Single and paired substitutions in a minibinder against a CdiI immunity protein domain

The starting design was a helical minibinder of 79 residues, modelled against a CdiI immunity protein domain-containing protein from Alphaproteobacteria.

Target sequence: MSDRYTDTPFLRFVDAYVLRAIGHLDTATAAYCDAMVPQLRQSFATAEGGWVEIVERQMKFPPELPGQIRKIWEDGKARFAEGHGEAPDPVQFAMIFVDRNFGRN

Starting design: SLEALLKFLSKGEMESIRNGSIRDLAIAIREKYGLPDTPENIRKTLEEAEAKISKMTDEEVLEKHQKAFVARVKKAAAQ

Backbone model:
């Protein structure tokens, strides 16, 4: 099976955005996203901003969105723990969240 | 701009966005008219949604999708 990011160049940044919002963006992914900033700036014809700002601008995300995502995660974490006796996987949450909101299943 | 984002997205990514928009519209139709999630209603509303979405440009679909995403997150966070 091809990996999640084969032929989906923007998806990795959206996943990373959600992971960052819930406090679970790992160092390797953050470094990848930072390293890609020059290419993003060229692709989107902008001289300013890191990858977070570019994603926010291109997707028209309002400034309150990360906090809203965090609240959904924290509330869902509590409900999941009650129902399953264990914490949910934050990476799995982020990918399901993105898939449901970007048309992937 | 939307033009730059459209150039950056792969065909596969844009296809996924269209499919999600179709699914979301079909759900919205069933909710609006109080239609239960029977296999027949799901099929009918997916066909209706697909017909409507297929008439939209990639730019129109992407803009609709961006707004719907933000609205859904806002609503879910308020629950």
């Amino acid at each position: 099976m091809s990996d999640r990011y084969t032929d989906t160049p923007f998806l990795r940044f959206v996943d990373a955005y959600v992971l960052r919002a819930i406090g679970h963006l790992d160092t390797a992914t953050a470094a990848y996203c930072d390293a890609m900033v020059p290419q993003l700036r060229q692709s989107f014809a902008t001289a300013e901003g890191g990858w977070v700002e570019i994603v926010e601008r291109q997707m028209k995300f309002p400034p309150e969105l990360p906090g809203q995502i965090r609240k959904i995660w924290e509330d869902g974490k509590a409900r999941f723990a009650e129902g399953h006796g264990e914490a949910p996987d934050p990476v799995q949450f982020a990918m399901i969240f993105v898939d449901r909101n970007f048309g992937r299943n | 701009s939307l033009e730059a984002l459209l150039k950056f997205l792969s065909k596969g990514e844009m296809e996924s966005i269209r499919n999600g928009s179709i699914r979301d519209l079909a759900i919205a139709i069933r909710e609006k008219y109080g239609l239960p999630d029977t296999p027949e209603n799901i099929r009918k509303t997916l066909e209706e949604a697909e017909a409507k979405i297929s008439k939209m440009t990639d730019e129109e679909v992407l803009e609709k999708h961006q707004k719907a995403f933000v609205a859904r997150v806002k609503k879910a966070a308020a629950q």

The binder's A4, L5 and F8, on helix 1, lay against a largely hydrophobic patch around target F10 and F44. Binder S10 and E13 hydrogen-bonded to the target backbone at D7, F10 and L11. Helix 4, from binder H65 to A77, ran across target M59, F61, P62, I72, F97 and their neighbours. Binding was never measured; every structure and outcome here came from a prediction model.

1. D24F replaced an aspartate on binder helix 2 that had no lasting contact with the target. In predicted binding, the result was a gain over the running best, at this point the starting design. The new ring rested against target R100, N101 and G103, probably because a nonpolar side chain suited that surface better than a strongly hydrated carboxylate. D24F was carried forward.

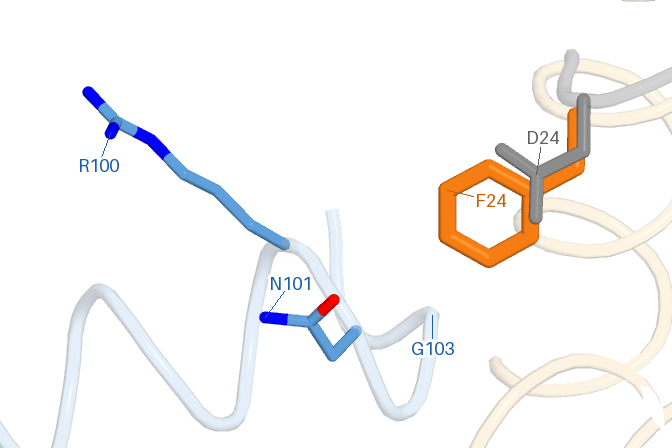
D24F beside target R100, N101 and G103, with the old side chain gray, the new one orange and target residues blue. Dashes in these pictures mark polar contacts in a single prediction; the text counts only contacts that most of the models share.

2. I17P changed a helix 2 isoleucine that leaned on target F102. With I17P in place, the binder was predicted to underperform the running best by a wide margin. The model could not place it reliably on the target. Proline lacks the amide hydrogen that a helix needs, so it likely distorted helix 2.

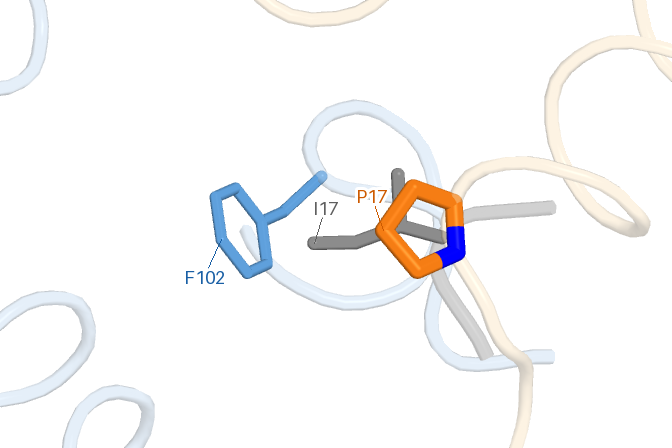
I17P overlaid on the earlier design's pose, near target F102.

3. A77E put an acid on helix 4, where alanine touched target Q68 and I72 and made a backbone hydrogen bond to K71. Next to the running best, the variant was predicted to bind far worse. The glutamate still met all three residues, so contacts alone explained little. The site may have been too snug for a long, charged side chain.

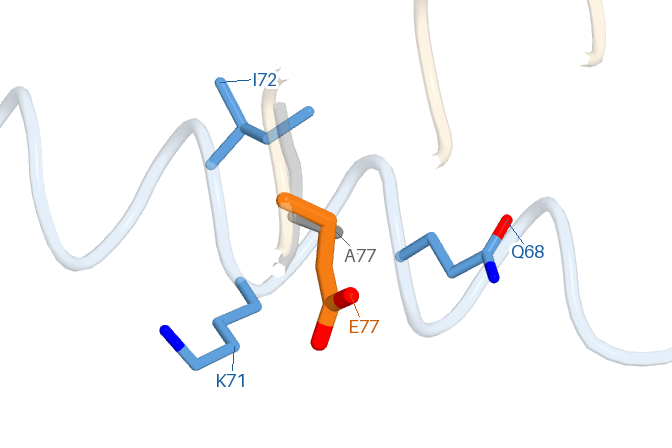
A77E with target Q68, K71 and I72.

4. F24E exchanged the ring lying against target R100, N101 and G103 for glutamate. For modelled binding, the result was a large loss relative to the running best. The glutamate found no stable partner, and binder R23 lost its contacts with target N105. Both acids had now fared worse than phenylalanine, suggesting that negative charge did not suit this spot despite the target arginine nearby.

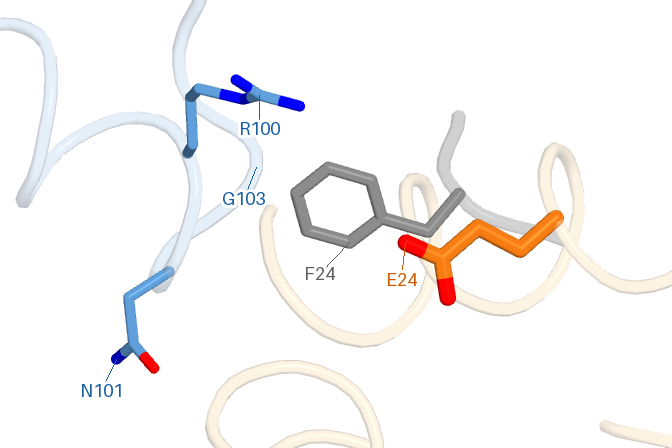
F24E with target R100, N101 and G103.

5. F24L replaced the same ring, on target R100, N101 and G103, with an aliphatic side chain. With leucine in place, the binder roughly matched the running best in the prediction. Leucine only grazed target R100 and N101, while binder R23 gained hydrogen bonds to the backbone of target D99 and R100. Being nonpolar may have mattered more than being aromatic. The binder kept F24.

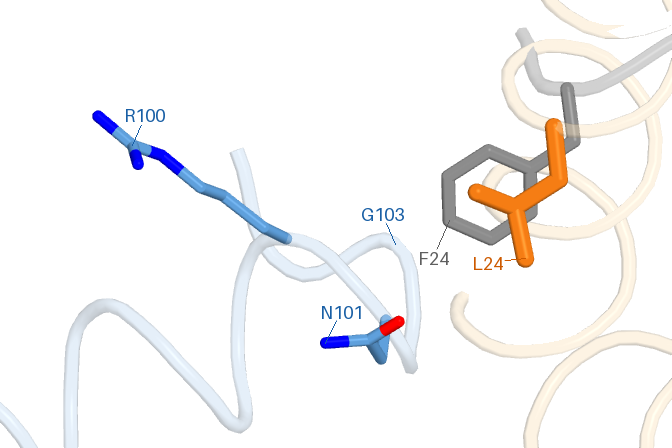
F24L with target R100, N101 and G103.

6. V70M lengthened a helix 4 residue that sat on target P62. Compared with the running best, the variant was expected to bind much worse. No dependable bound arrangement emerged. One possible reason is that methionine could not fit the space that compact valine had filled.

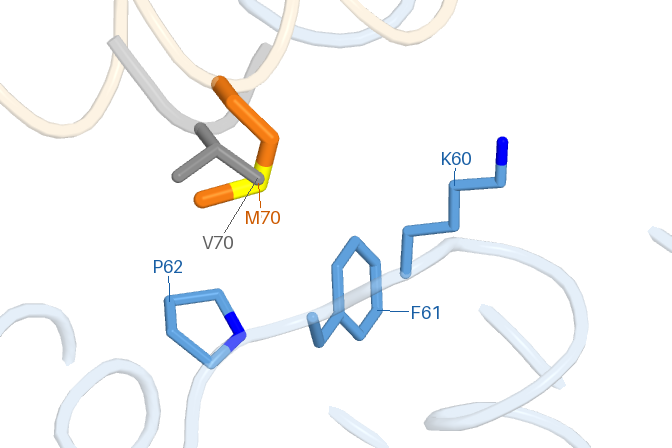
V70M with target K60, F61 and P62.

7. R72N shortened a helix 4 arginine that hydrogen-bonded to the backbone of target N101. Computed binding came out about level with the running best. Asparagine made no persistent contact, but binder H65 moved its hydrogen bond from the backbone of target F102 to that of N101. The arginine's bond therefore seemed dispensable or replaceable. R72N was not adopted.

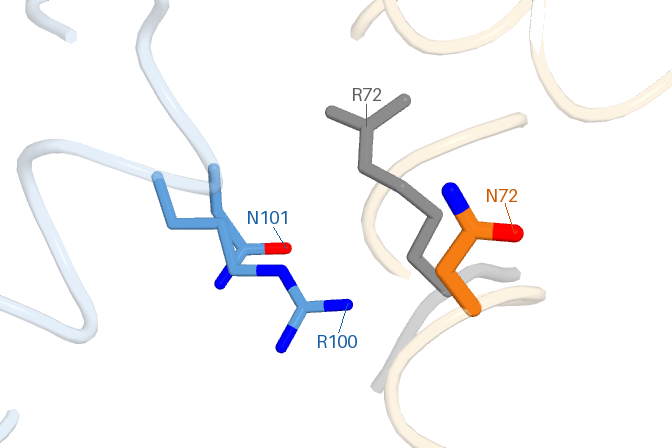
R72N with target R100 and N101.

8. E13D+H65I altered helices 2 and 4. Binder E13 had touched target T8, P9 and F10 and bonded to the backbone of F10 and L11, while binder H65 had touched target F102 and bonded to its backbone. With both substitutions, the binder was predicted to underperform the running best. Aspartate kept the bonds to F10 and L11, whereas isoleucine touched F102 without a hydrogen bond. That missing bond was a plausible cause, though the pair did not isolate it.

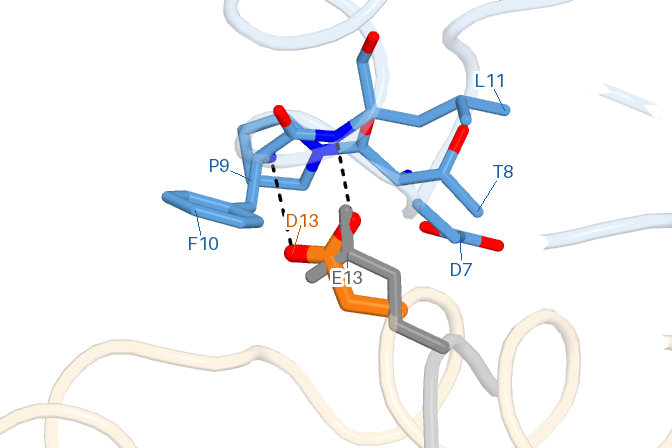
E13D with target D7, T8, P9, F10 and L11.

9. F69W enlarged a helix 4 ring nestled among target F61, F97 and N101. Next to the running best, the variant bound worse in the model. Tryptophan reached target V14, M59 and F102 and retained F61 and N101, but left F97. The bigger ring probably had to sit differently, touching more of the target while fitting it less well.

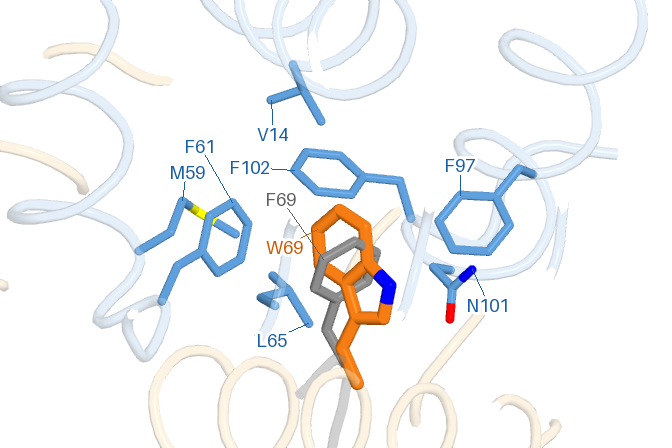
F69W with target V14, M59, F61, L65, F97, N101 and F102.

10. Q79S changed the binder's C-terminal residue, which only brushed target K71. The predicted result for binding was near parity with the running best. Serine brushed K71 too, so this position likely contributed little either way. The glutamine stayed.

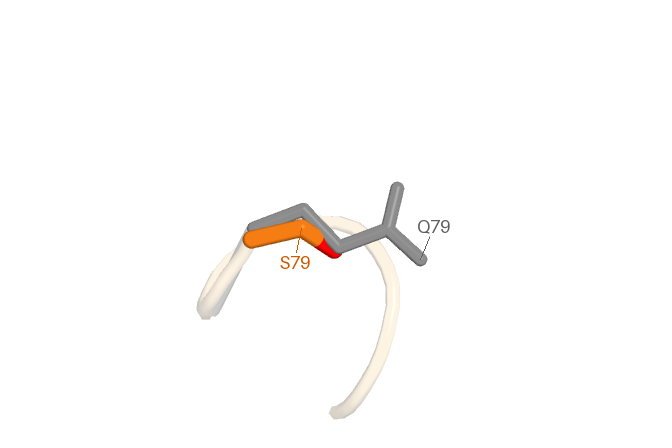
Q79S, with no target residue near enough to draw.

11. S10F placed a ring in the loop after helix 1, where serine lay against target D7 and hydrogen-bonded to its backbone. With S10F in place, the binder fell far below the running best in predicted binding. Its position on the target became uncertain. Phenylalanine presumably both removed the hydrogen bond and crowded a close approach to the target backbone.

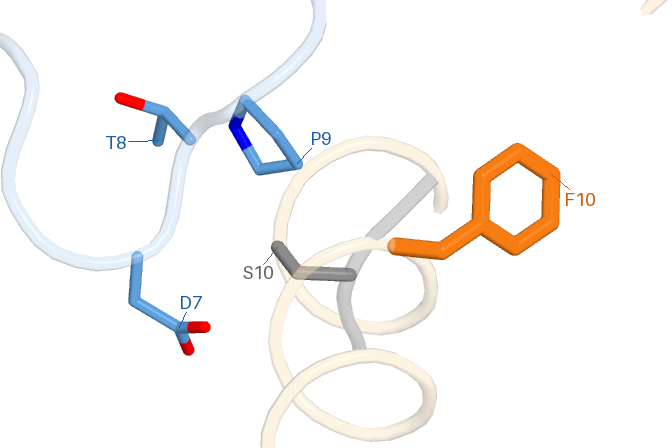
S10F overlaid on the earlier design's pose, with target D7, T8 and P9.

12. Q66F replaced a helix 4 glutamine that touched target M59 and bonded to the backbone of Q58. Against the running best, the variant was predicted to bind about equally well. The ring gave up that bond and settled against target F10, M59 and F102, so added hydrophobic contact may have offset the lost polar one. Q66F was not carried forward.

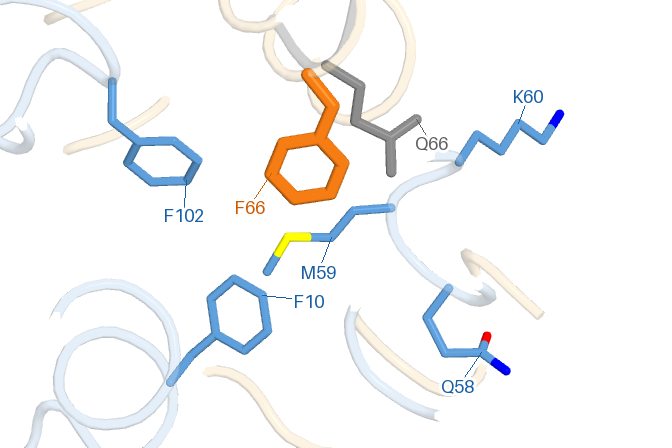
Q66F with target F10, Q58, M59, K60 and F102.

13. F8I swapped out the helix 1 ring that spanned target P9, F10, L40, S43 and F44. Modelled binding showed a large loss relative to the running best. Isoleucine reached only S43 and F44. Hydrophobicity alone was apparently insufficient here, and the patch seemed to need the reach and flat face of the ring.

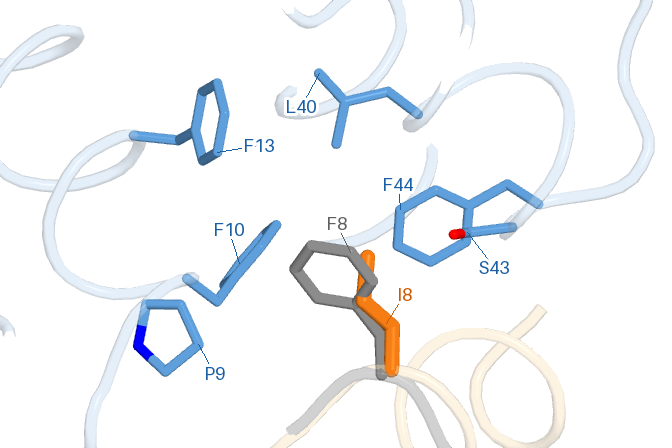
F8I with target P9, F10, F13, L40, S43 and F44.

14. G20Y+R72Y introduced two tyrosines. Binder G20, on helix 2, had skimmed target G103, and binder R72 had bonded to the backbone of target N101. With the pair in place, the binder was expected to underperform the running best. Binder Y20 lay along target R100 to G103 and binder Y72 met N101, but binder I17 came away from target F102. The added bulk may have displaced existing packing, though neither tyrosine could be blamed individually.

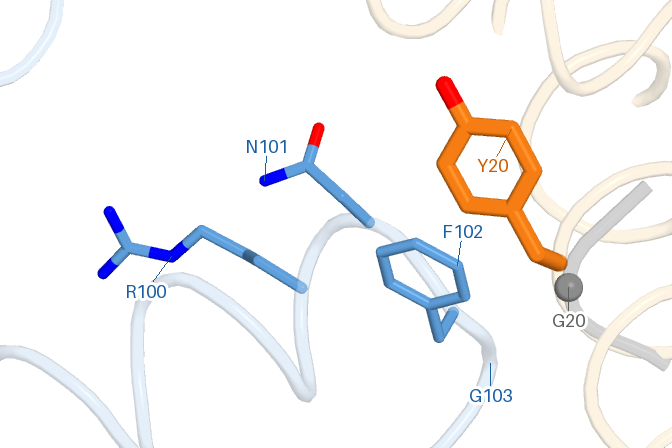
G20Y with target R100, N101, F102 and G103.

15. E13D+A76L shortened the glutamate that held target T8 to L11 and enlarged a helix 4 alanine resting on target I72. Next to the running best, the variant was predicted to bind far better. Aspartate preserved the hydrogen bonds to the backbone of target F10 and L11, leucine stayed on I72, and binder S16 gained a bond to the backbone of target R104. Leucine plausibly buried I72 more fully, but neither substitution was tested alone. Both were carried forward.

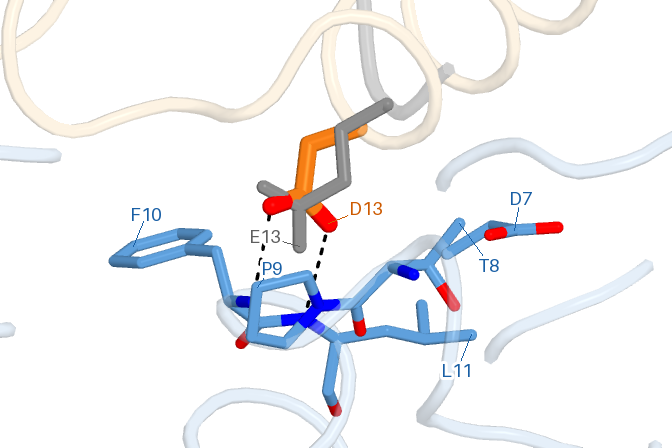
E13D beside target D7, T8, P9, F10 and L11.

16. L2N changed a leucine near the binder's N-terminus that had no consistent target contact. For computed binding, the result was a gain over the running best. Asparagine only just reached target Q58 and K60, while farther away binder N19 and R23 met target G103 and R100, respectively. These contacts did not clearly explain the gain, though a polar residue may have suited this loop better. L2N was kept.

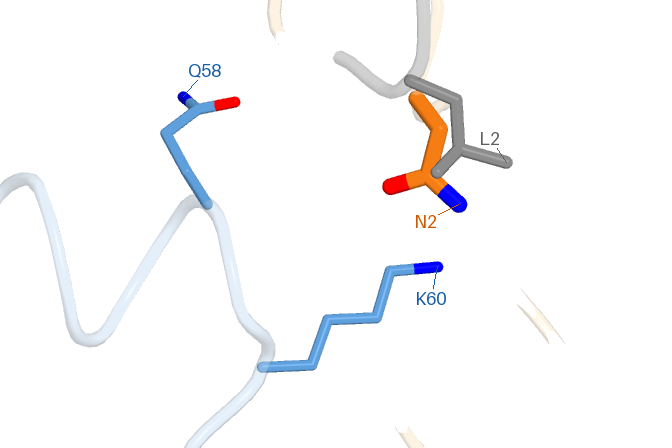
L2N with target Q58 and K60.

17. A4D+D13F replaced the helix 1 alanine on target F44 and the aspartate bonded to the backbone of target F10 and L11. With both in place, the binder was predicted to trail the running best badly. Binder D4 held no contact, and binder F13 touched target F10 and M59 without the hydrogen bonds. Either the charge beside a hydrophobic patch or the loss of those bonds could have been responsible.

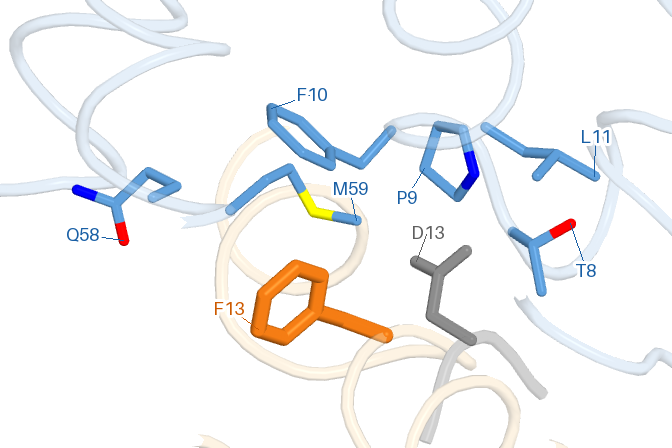
D13F with target T8, P9, F10, L11, Q58 and M59.

18. A4M gave the same alanine, on target F44, a longer nonpolar side chain. Compared with the running best, the variant bound about equally well in the model. Methionine touched target A45 as well as F44, suggesting that this edge of the patch had room for bulk but little to offer in return. A4M was not adopted.

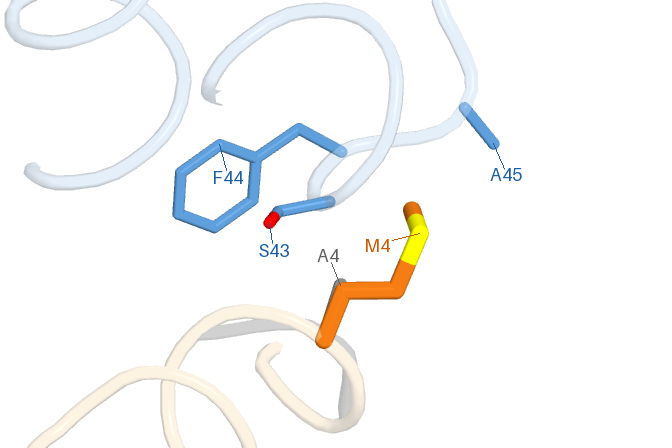
A4M with target S43, F44 and A45.

The best design overall was the one from step 16, carrying L2N+E13D+D24F+A76L. It was predicted to bind far better than the starting design, and its interface was modelled with confidence.

Final sequence: SNEALLKFLSKGDMESIRNGSIRFLAIAIREKYGLPDTPENIRKTLEEAEAKISKMTDEEVLEKHQKAFVARVKKLAAQ

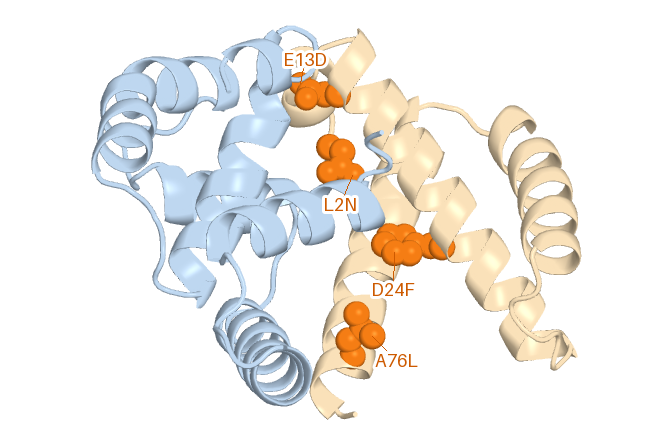
The whole final complex, with the target pale blue, the binder pale orange and the side chains that differ from the start as orange spheres.

Taken together, the predictions favored a binder with phenylalanine at position 8, covering the patch around target F10 and F44, and another at 69, against target F61 and F97. They favored serine at binder position 10 and an acid at 13, both hydrogen-bonding to the target's N-terminal backbone. Helix 2 did best with isoleucine retained at 17 and a nonpolar residue at 24, near target N101. Helix 4 did best with compact valine at 70, alanine at 77 and leucine at 76 on target I72, although that leucine was only seen together with aspartate at 13. Asparagine was preferred to leucine at binder position 2, while positions 4, 66, 72 and 79 each tolerated a substitution without benefit.

The predictions disfavored proline in helix 2, acids at binder positions 24 and 77, the smaller isoleucine at 8, and the larger side chains tried at 10, 69 and 70. On the weaker evidence of paired substitutions, they also argued against giving up the hydrogen bonds at 13 or 65, putting an acid at 4, or placing tyrosines at both 20 and 72.